Side-chain swaps in a minibinder for a prolyl oligopeptidase family protein

The target is a bacterial protein of the prolyl oligopeptidase family, possibly a single domain of it. Its site spans several helices, a strand and the neighboring loops, and the binder is a 69-residue miniprotein. Nothing here is measured: every structure and every effect on binding is a prediction.

Target sequence: MGGSSVLTLIVRHPYLFDGAFSMNGTANHLEYENYQDYIQKGFGGAKAEIPLEYKNRSAEYWPERIIMPLSLTGGGQDTAVPPQSIARLAHVLEKMKRKVLYIFREEVGHGTLYDDARTGLEFALGLEPKKENDPKNQP

Starting binder: MDLEDFFFNDNYISSPEVLKDAIEEVLKENGLENSDDYKVIIFDYDEDGKPDYIPIPDDFIDFGILIKR

The predicted pose of the binder on its target:
């Protein structure tokens, strides 16, 4: 889960990175219920046994630690990794005046369009997107 | 292969190679292709055959990118 891992890394290590781009990730491991057999091996136990470890890896609870440019993509048809937690995180970061860009595509599933990936990467590099075509920052 | 042709009109990030193409384009367009000031890290856990990547057979592979100076 590359998109989710990036969100975990930037909140656990906020001073190591100068930009981040999360494609179709989750920001809330307490909420996320898919693939728990794999996740519990990576986190060191089941959610019910170690809920703090899941919370500590959930970027939505630590928005103050996101101090670098962060771009995210989310798909409205994504049932593998639902976009609601990253939508909430992006909204909070916008209210905090952080450098955040959320690109939401209502009709897209678990995937990221090539042009959106280019825009997200430009943002993570600290480059202002010259062509901000209709990104909707709302779920 | 044929799946990539099927999705050409939408141009999805469908593989690590397509993602690397997008990265190279962005770096080149911004004069950064030879910069030692950035390290672009691609997170694709399944690329190494290691555990913890969750394959989504009906969906595109997801990725994360980190920038480190």
């Amino acid at each position: 889960m590359g998109g989710s891992s990036v969100l975990t890394l930037i909140v656990r290590h906020p001073y190591l990175f100068d930009g981040a781009f999360s494609m179709n990730g989750t920001a809330n491991h307490l909420e996320y219920e898919n693939y728990q057999d794999y996740i519990q091996k990576g986190f060191g136990g089941a959610k019910a046994e170690i809920p703090l470890e899941y919370k500590n890896r959930s970027a939505e609870y630590w928005p103050e630690r996101i101090i670098m440019p962060l771009s995210l993509t989310g798909g409205g048809q994504d049932t593998a990794v639902p976009p609601q937690s990253i939508a909430r995180l992006a909204h909070v970061l916008e209210k905090m005046k952080r450098k955040v860009l959320y690109i939401f595509r209502e009709e897209v599933g678990h995937g990221t369009l090539y042009d959106d990936a280019r825009t997200g990467l430009e943002f993570a590099l600290g480059l202002e997107p010259k062509k901000e075509n209709d990104p909707k920052n709302q779920p | 292969m044929d799946l990539e042709d099927f999705f050409f009109n939408d141009n999805y990030i469908s593989s690590p190679e397509v993602l690397k193409d997008a990265i190279e384009e962005v770096l080149k367009e911004n004069g950064l292709e030879n910069s030692d000031d950035y390290k672009v890290i691609i997170f694709d856990y399944d690329e190494d055959g290691k555990p913890d990547y969750i394959p989504i057979p009906d969906d595109f592979i997801d990725f994360g990118i980190l920038i480190k100076r």

Each step changes the current lead, the best design so far, which at first is the starting binder. Swaps are always in the binder and come in threes, so their individual effects remain inferences.

1. Q: If the current lead acquires Tyr12→Phe, Ile54→Glu and Asp62→Lys, which way is binding predicted to move? A: Downward, most likely. Loop residue Ile54 nestles among target Met1, Tyr35, Tyr38 and Ile39, a greasy patch where charged Glu finds no lasting hold. Lys62 gives up a hydrogen bond to target His110 but gains a backbone one to Gly2. Phe12 broadens its contacts, so the other swaps are the likelier cost.

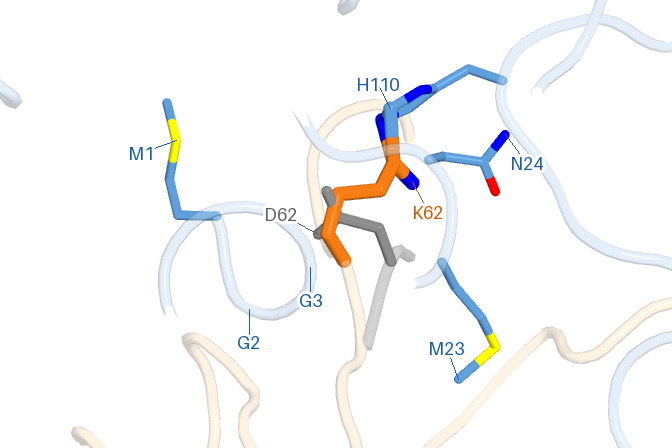
Asp62→Lys near target Met1, Gly2, Asn24 and His110, with the old side chain gray, the new one orange and the target blue. These views use one predicted model apiece and draw its polar contacts as dashes; the description keeps to bonds found in a majority of the models.

2. Q: Are Leu27→Trp, Leu32→Ala and Asp52→Ser predicted to strengthen or weaken binding? A: To weaken it greatly. Trp27, on the binder's second helix, reaches target Leu125, but shortening loop residue 32 removes its nonpolar contact with target Leu127. Ser52 loses only a glancing touch, while nearby Ile54 slips off target Met1 and Ile39. Lost hydrophobic cover may explain the drop.

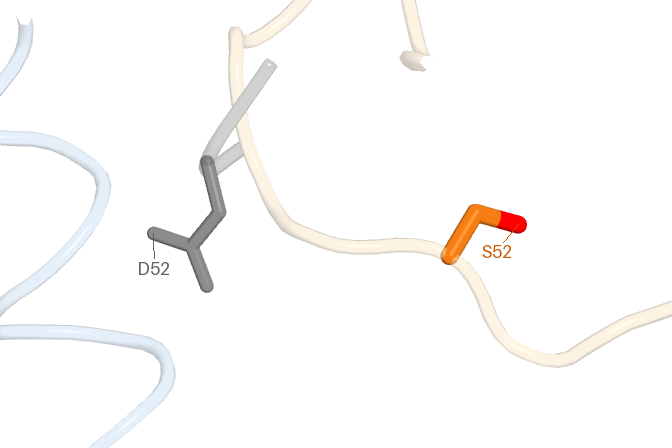
Asp52→Ser, with the old binder laid onto the new pose and no target residue near enough to draw.

3. Q: Is the Val18→Ile, Phe63→Leu, Ile67→Asn variant a stronger predicted binder than the current lead? A: No, weaker. Ile18 still meets target Tyr114, but the binder shifts. Position 63 loses its backbone hydrogen bonds to target Gly3 and Met23, and strand position 67 loses those to Asp18 and Gly19. Polar Asn also abandons target Ala124 and Leu125, suggesting that nonpolar side chains help hold this backbone pairing in place.

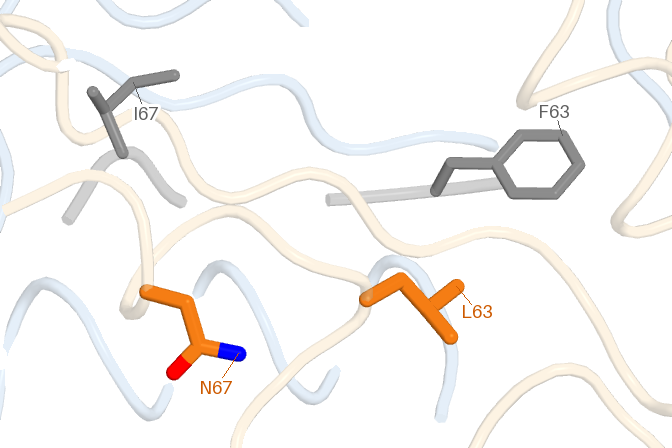
Ile67→Asn and Phe63→Leu, with the old binder laid onto the new pose and no target residue near enough to draw.

4. Q: Would trading the current lead for the Asp10→Pro, Ala22→Leu, Glu25→Lys variant improve our hit? A: No, it is predicted to be a lateral change. On the second helix, Leu22 extends from target Tyr114 to Ala117 and Arg118, though a backbone hydrogen bond goes. Lys25 forfeits a hydrogen bond to Tyr114 and replaces a salt bridge to Arg118 with like charges. Better packing may offset poorer charge pairing; position 10 only grazes the target either way.

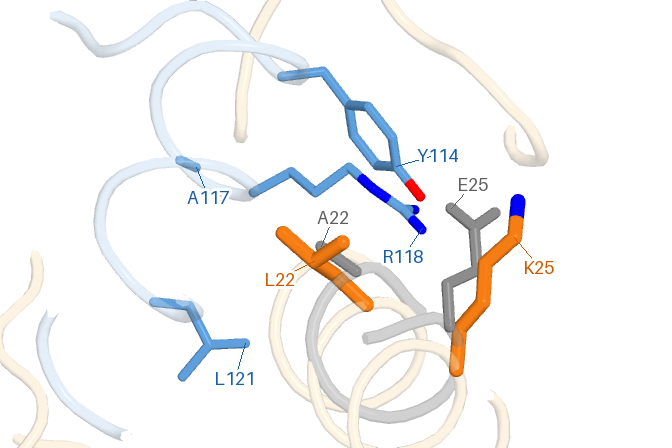
Ala22→Leu and Glu25→Lys beside target Tyr114, Ala117 and Arg118.

5. Q: Would Ile13→Phe, Leu19→Arg and Gly64→Leu be a gain or a loss for predicted binding? A: A large loss, with no reliable placement of the binder. In the current lead, Ile13 rests against target Tyr114 and Ala117, Leu19 covers Met23, and strand residue Gly64 skims Gly2, Gly3, Val6 and Phe21. Crowding or a buried charge could be responsible, but there are no trustworthy new contacts to tell.

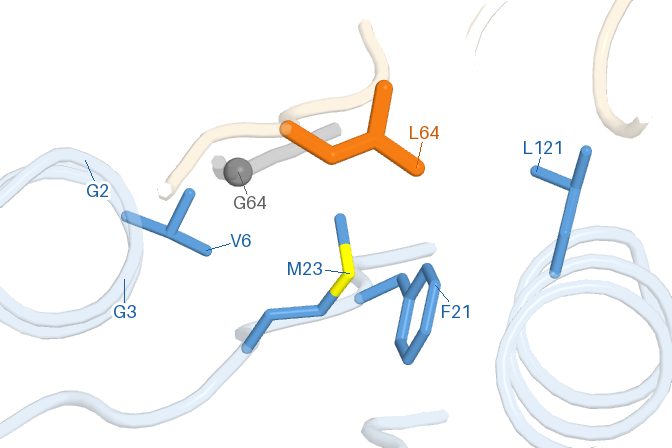
Gly64→Leu among target Gly2, Gly3, Val6 and Phe21.

6. Q: Where does the Glu25→Phe, Val26→Ile, Glu29→Lys variant stand against the current lead in predicted binding? A: Far behind. Both helix glutamates form salt bridges with target Arg118; afterward, Phe25 merely brushes it and Lys29 brings a like charge close. The hydrogen bonds from binder positions 22 and 25 to target Tyr114 vanish too. Ile26 keeps valine's contacts, which points toward the lost polar partners.

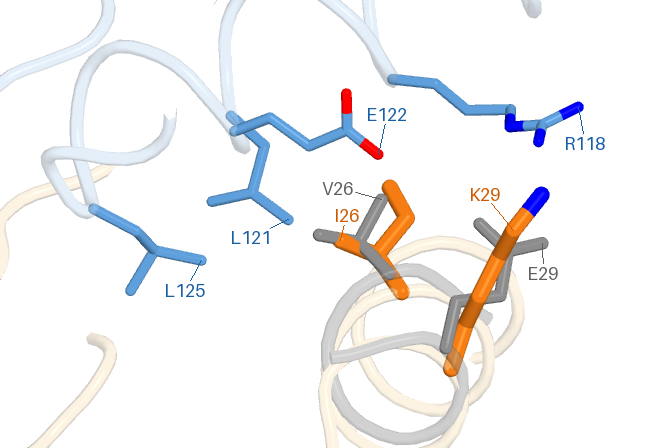
Val26→Ile and Glu29→Lys facing target Arg118, Leu121 and Glu122.

7. Q: Suppose the current lead takes on Ile23→Gln, Leu32→Gln and Lys68→Trp: where does predicted binding go? A: Sharply downward. Helix residue 23 still touches target Leu121, but now with a polar amide poorly suited to leucine. Gln32 lets go of target Leu127, as Ala32 does in step 2. Trp68 finds target Phe17, apparently too little to compensate.

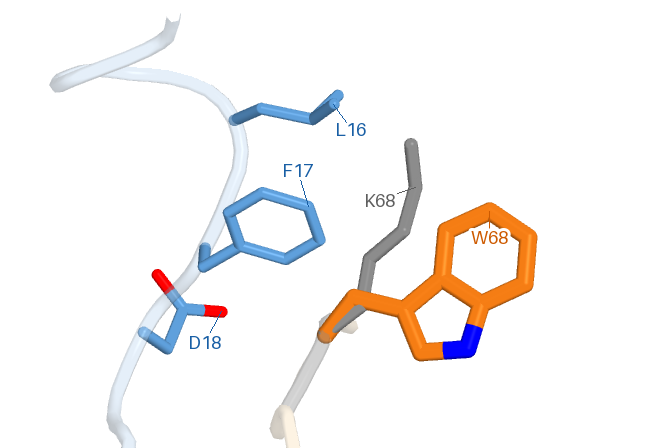
Lys68→Trp near target Leu16, Phe17 and Asp18.

8. Q: Should Asp10→Thr, Ile23→Val and Asp59→Ser strengthen or weaken binding? A: Neither; predicted binding stays about the same. Val23 preserves the nonpolar contact with target Leu121, so a smaller branched side chain seems sufficient. Loop positions 10 and 59 have little or no contact to lose.

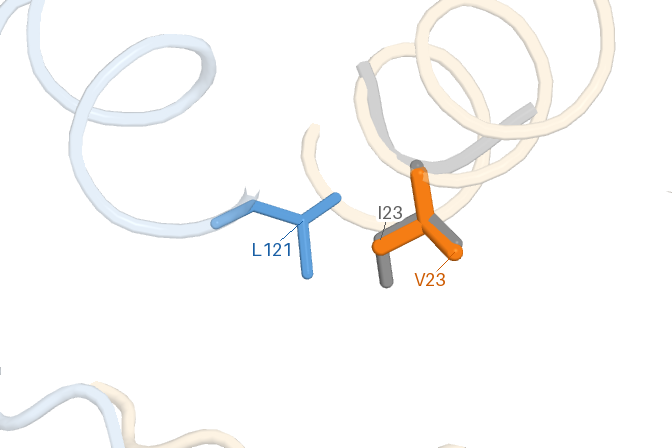
Ile23→Val against target Leu121.

9. Q: Does the Leu27→Met, Asp62→Gln, Lys68→Arg variant outdo the current lead in predicted binding? A: No, they are about equivalent. Gln62 exchanges the hydrogen bond to target His110 for bonds to Gly2, Gly3, Ser4 and Asn24. Met27 settles against target Leu125, and Arg68 bonds to the backbone of target Leu16. These added contacts do not explain the flat result, though polar groups must give up water to bond, which can cancel the benefit.

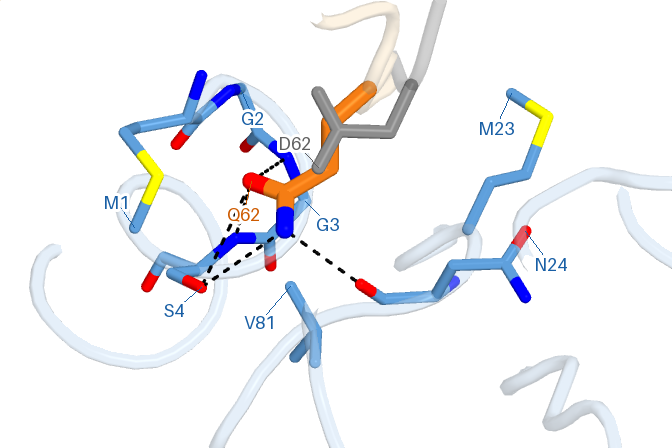
Asp62→Gln among target Gly2, Gly3, Ser4 and Asn24.

10. Q: Would adopting Asn30→Met, Ile65→Leu and Leu66→Met improve our hit? A: No, a setback is predicted. Met30 adds target Glu122 and Leu125, Met66 adds Ile10 and Ala20, and Leu65 keeps its strand pairing with Phe21. Binder Leu19 does lose target Met23, but the contacts offer no clear explanation. Possibly the strand prefers β-branched Ile at 65.

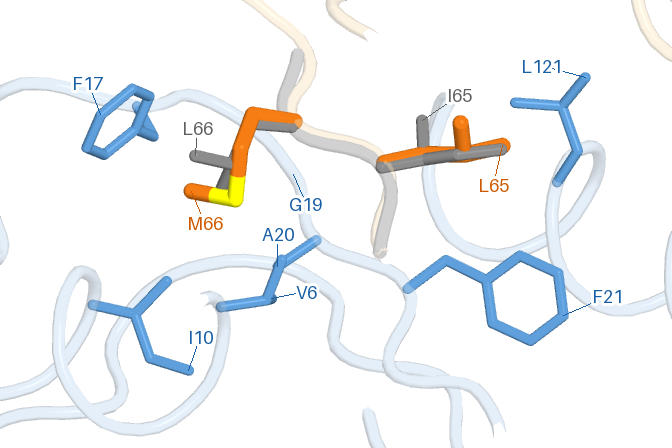
Ile65→Leu and Leu66→Met near target Val6, Phe17, Phe21 and Leu121.

11. Q: Are Glu29→Lys, Phe60→Met and Asp62→Ala expected to bring a gain or a loss in binding? A: A loss. Lys29 trades a salt bridge with target Arg118 for one with Glu122. In the loop, Met60 reaches target Tyr35 and Ala80, while Ala62 gains a backbone bond to Gly2 but leaves His110. Lys29 appears in step 6 as well, hinting that Arg118 is the more useful partner.

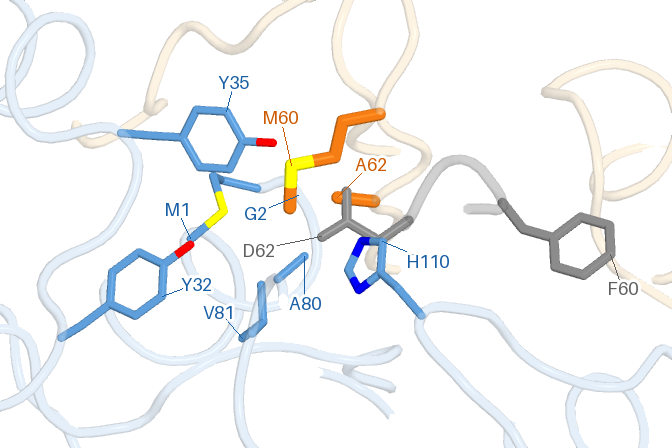
Asp62→Ala and Phe60→Met near target Met1, Tyr35, Ala80 and His110.

12. Q: How does the Phe6→Ile, Ala22→Leu, Glu25→Lys variant compare with the current lead in predicted binding? A: Level with it. Position 6, on the first helix, stays off the target. As in step 4, Leu22 widens its footprint while Lys25 faces the positive charge of target Arg118, again consistent with opposing effects.

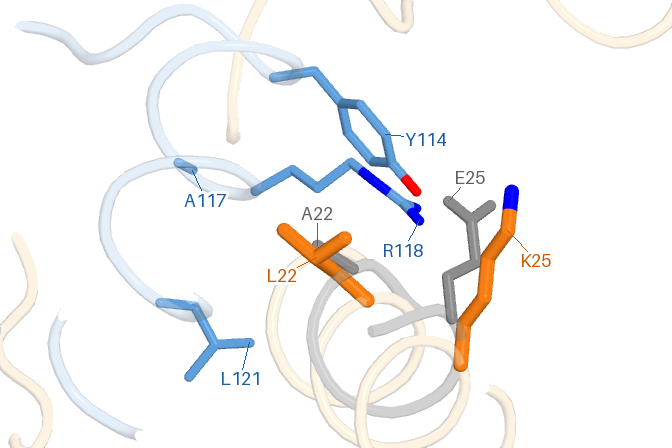
Ala22→Leu and Glu25→Lys next to target Tyr114, Arg118 and Leu121.

13. Q: If the current lead acquires Asn11→Lys, Tyr38→Leu and Ile56→Ser, which way is binding predicted to move? A: Upward, most likely. All three lie in loops. Lys11 keeps the backbone bond to target Tyr114 and adds contact with it, plausibly through its long aliphatic stem. Leu38 maintains the nonpolar contact with target Leu125. Ser56 leaves target Tyr35 and hydrogen-bonds to the backbone of Met1, as binder Asp52 and Ile54 gain contacts nearby. No swap can be singled out, and all three carry forward into the new lead.

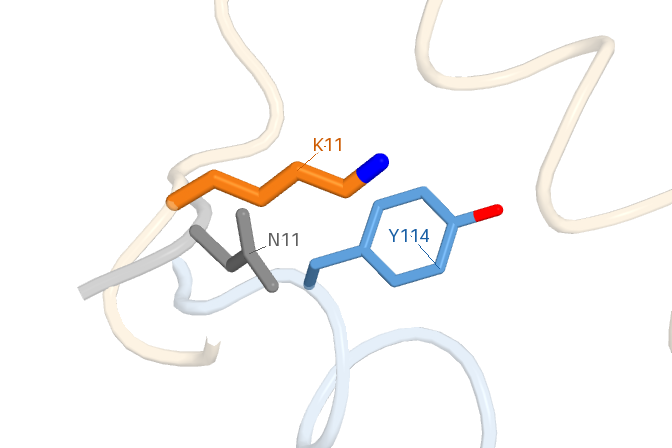
Asn11→Lys beside target Tyr114.

14. Q: Are Ile23→Met, Phe43→Trp and Leu66→Pro predicted to strengthen or weaken binding? A: To weaken it greatly. The binder shifts, and position 66 loses target Val6, Leu9, Phe17 and Ala20. Proline lacks a backbone NH and fits strands poorly, making it the chief suspect. Bulkier Trp43, on the first strand, trades target Leu9 for Met1, while Met23 of the binder still meets target Leu121.

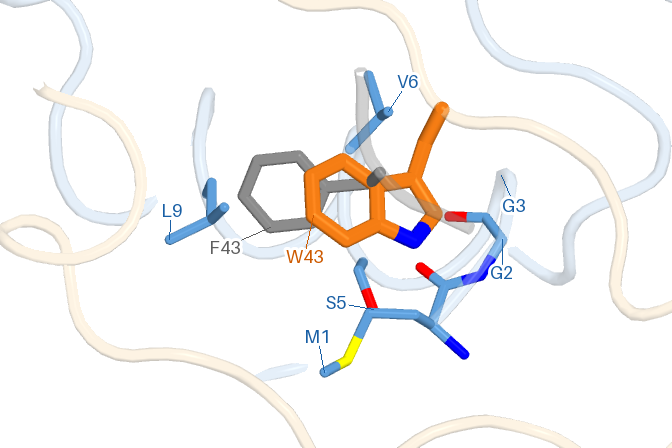
Phe43→Trp near target Met1, Gly2, Val6 and Leu9.

15. Q: Is the Leu3→Gln, Ala22→Leu, Phe43→Ile variant a stronger predicted binder than the current lead? A: Yes, stronger. Leu22 again covers target Tyr114, Ala117 and Arg118, this time with Glu25 and its salt bridge retained. Smaller Ile43 keeps target Gly2 and Val6 but releases Leu9, which binder Tyr53 now contacts. Position 3 stays off the target. The result fits the reading of steps 4 and 12 without isolating Leu22, and all three swaps carry forward.

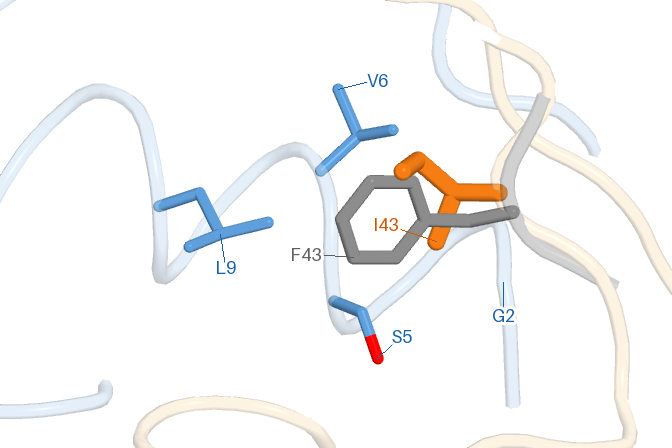
Phe43→Ile near target Gly2, Val6 and Leu9.

16. Q: Would moving to the Tyr12→Phe, Ile65→Trp, Arg69→Lys variant improve our hit? A: No, a major setback is predicted. Trp65 loses the backbone pairing with target Phe21 and the side-chain contacts with Phe21, Met23 and Leu121, probably because its ring is too large. Phe12 adds target Val108, and Lys69 exchanges a backbone hydrogen bond to target Asp18 for a salt bridge; both look milder.

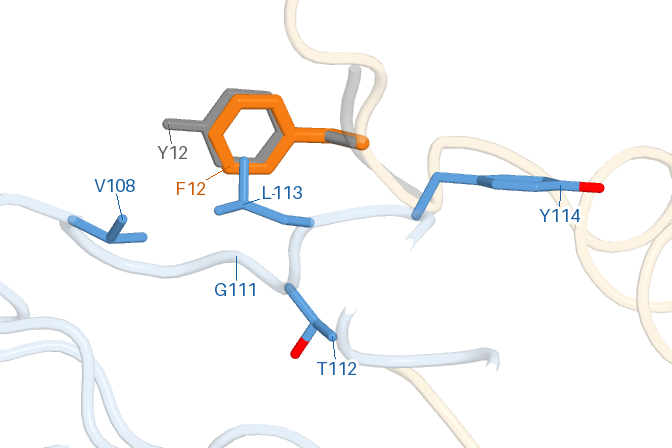
Tyr12→Phe beside target Val108, Gly111, Thr112 and Leu113.

The best design overall comes from step 15 and carries Leu3→Gln, Asn11→Lys, Ala22→Leu, Tyr38→Leu, Phe43→Ile and Ile56→Ser. It is predicted to bind better than the start, with a confidently modelled interface.

Final binder: MDQEDFFFNDKYISSPEVLKDLIEEVLKENGLENSDDLKVIIIDYDEDGKPDYIPSPDDFIDFGILIKR

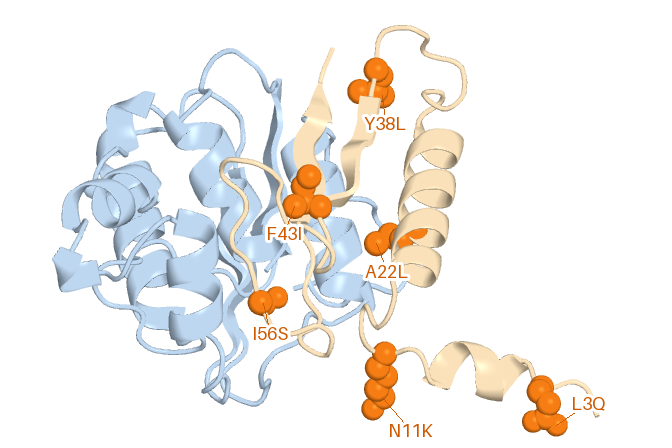
The whole final complex, with the target pale blue, the binder pale orange and side chains that differ from the start as orange spheres.

The predictions favor a binder whose residues 63 to 67 pair with the target's strand from Asp18 to Met23, with Phe63, Gly64, Ile65, Leu66 and Ile67 kept. Along the helix, they favor Leu22 against target Tyr114 and Ala117, Ile or Val at 23 against Leu121, and glutamates at 25 and 29 facing Arg118. Elsewhere they favor nonpolar residues at 13, 19, 32 and 54, a moderate-sized one at 43, and a hydrogen-bonding Asp or Gln at 62. Lys11, Leu38 and Ser56 are favored as a set.

Since the swaps come in groups, the warnings are tentative: avoid proline or added bulk in the pairing strand, polar side chains on hydrophobic patches, and removing both acidic partners of target Arg118. Extra contacts alone do not ensure better predicted binding.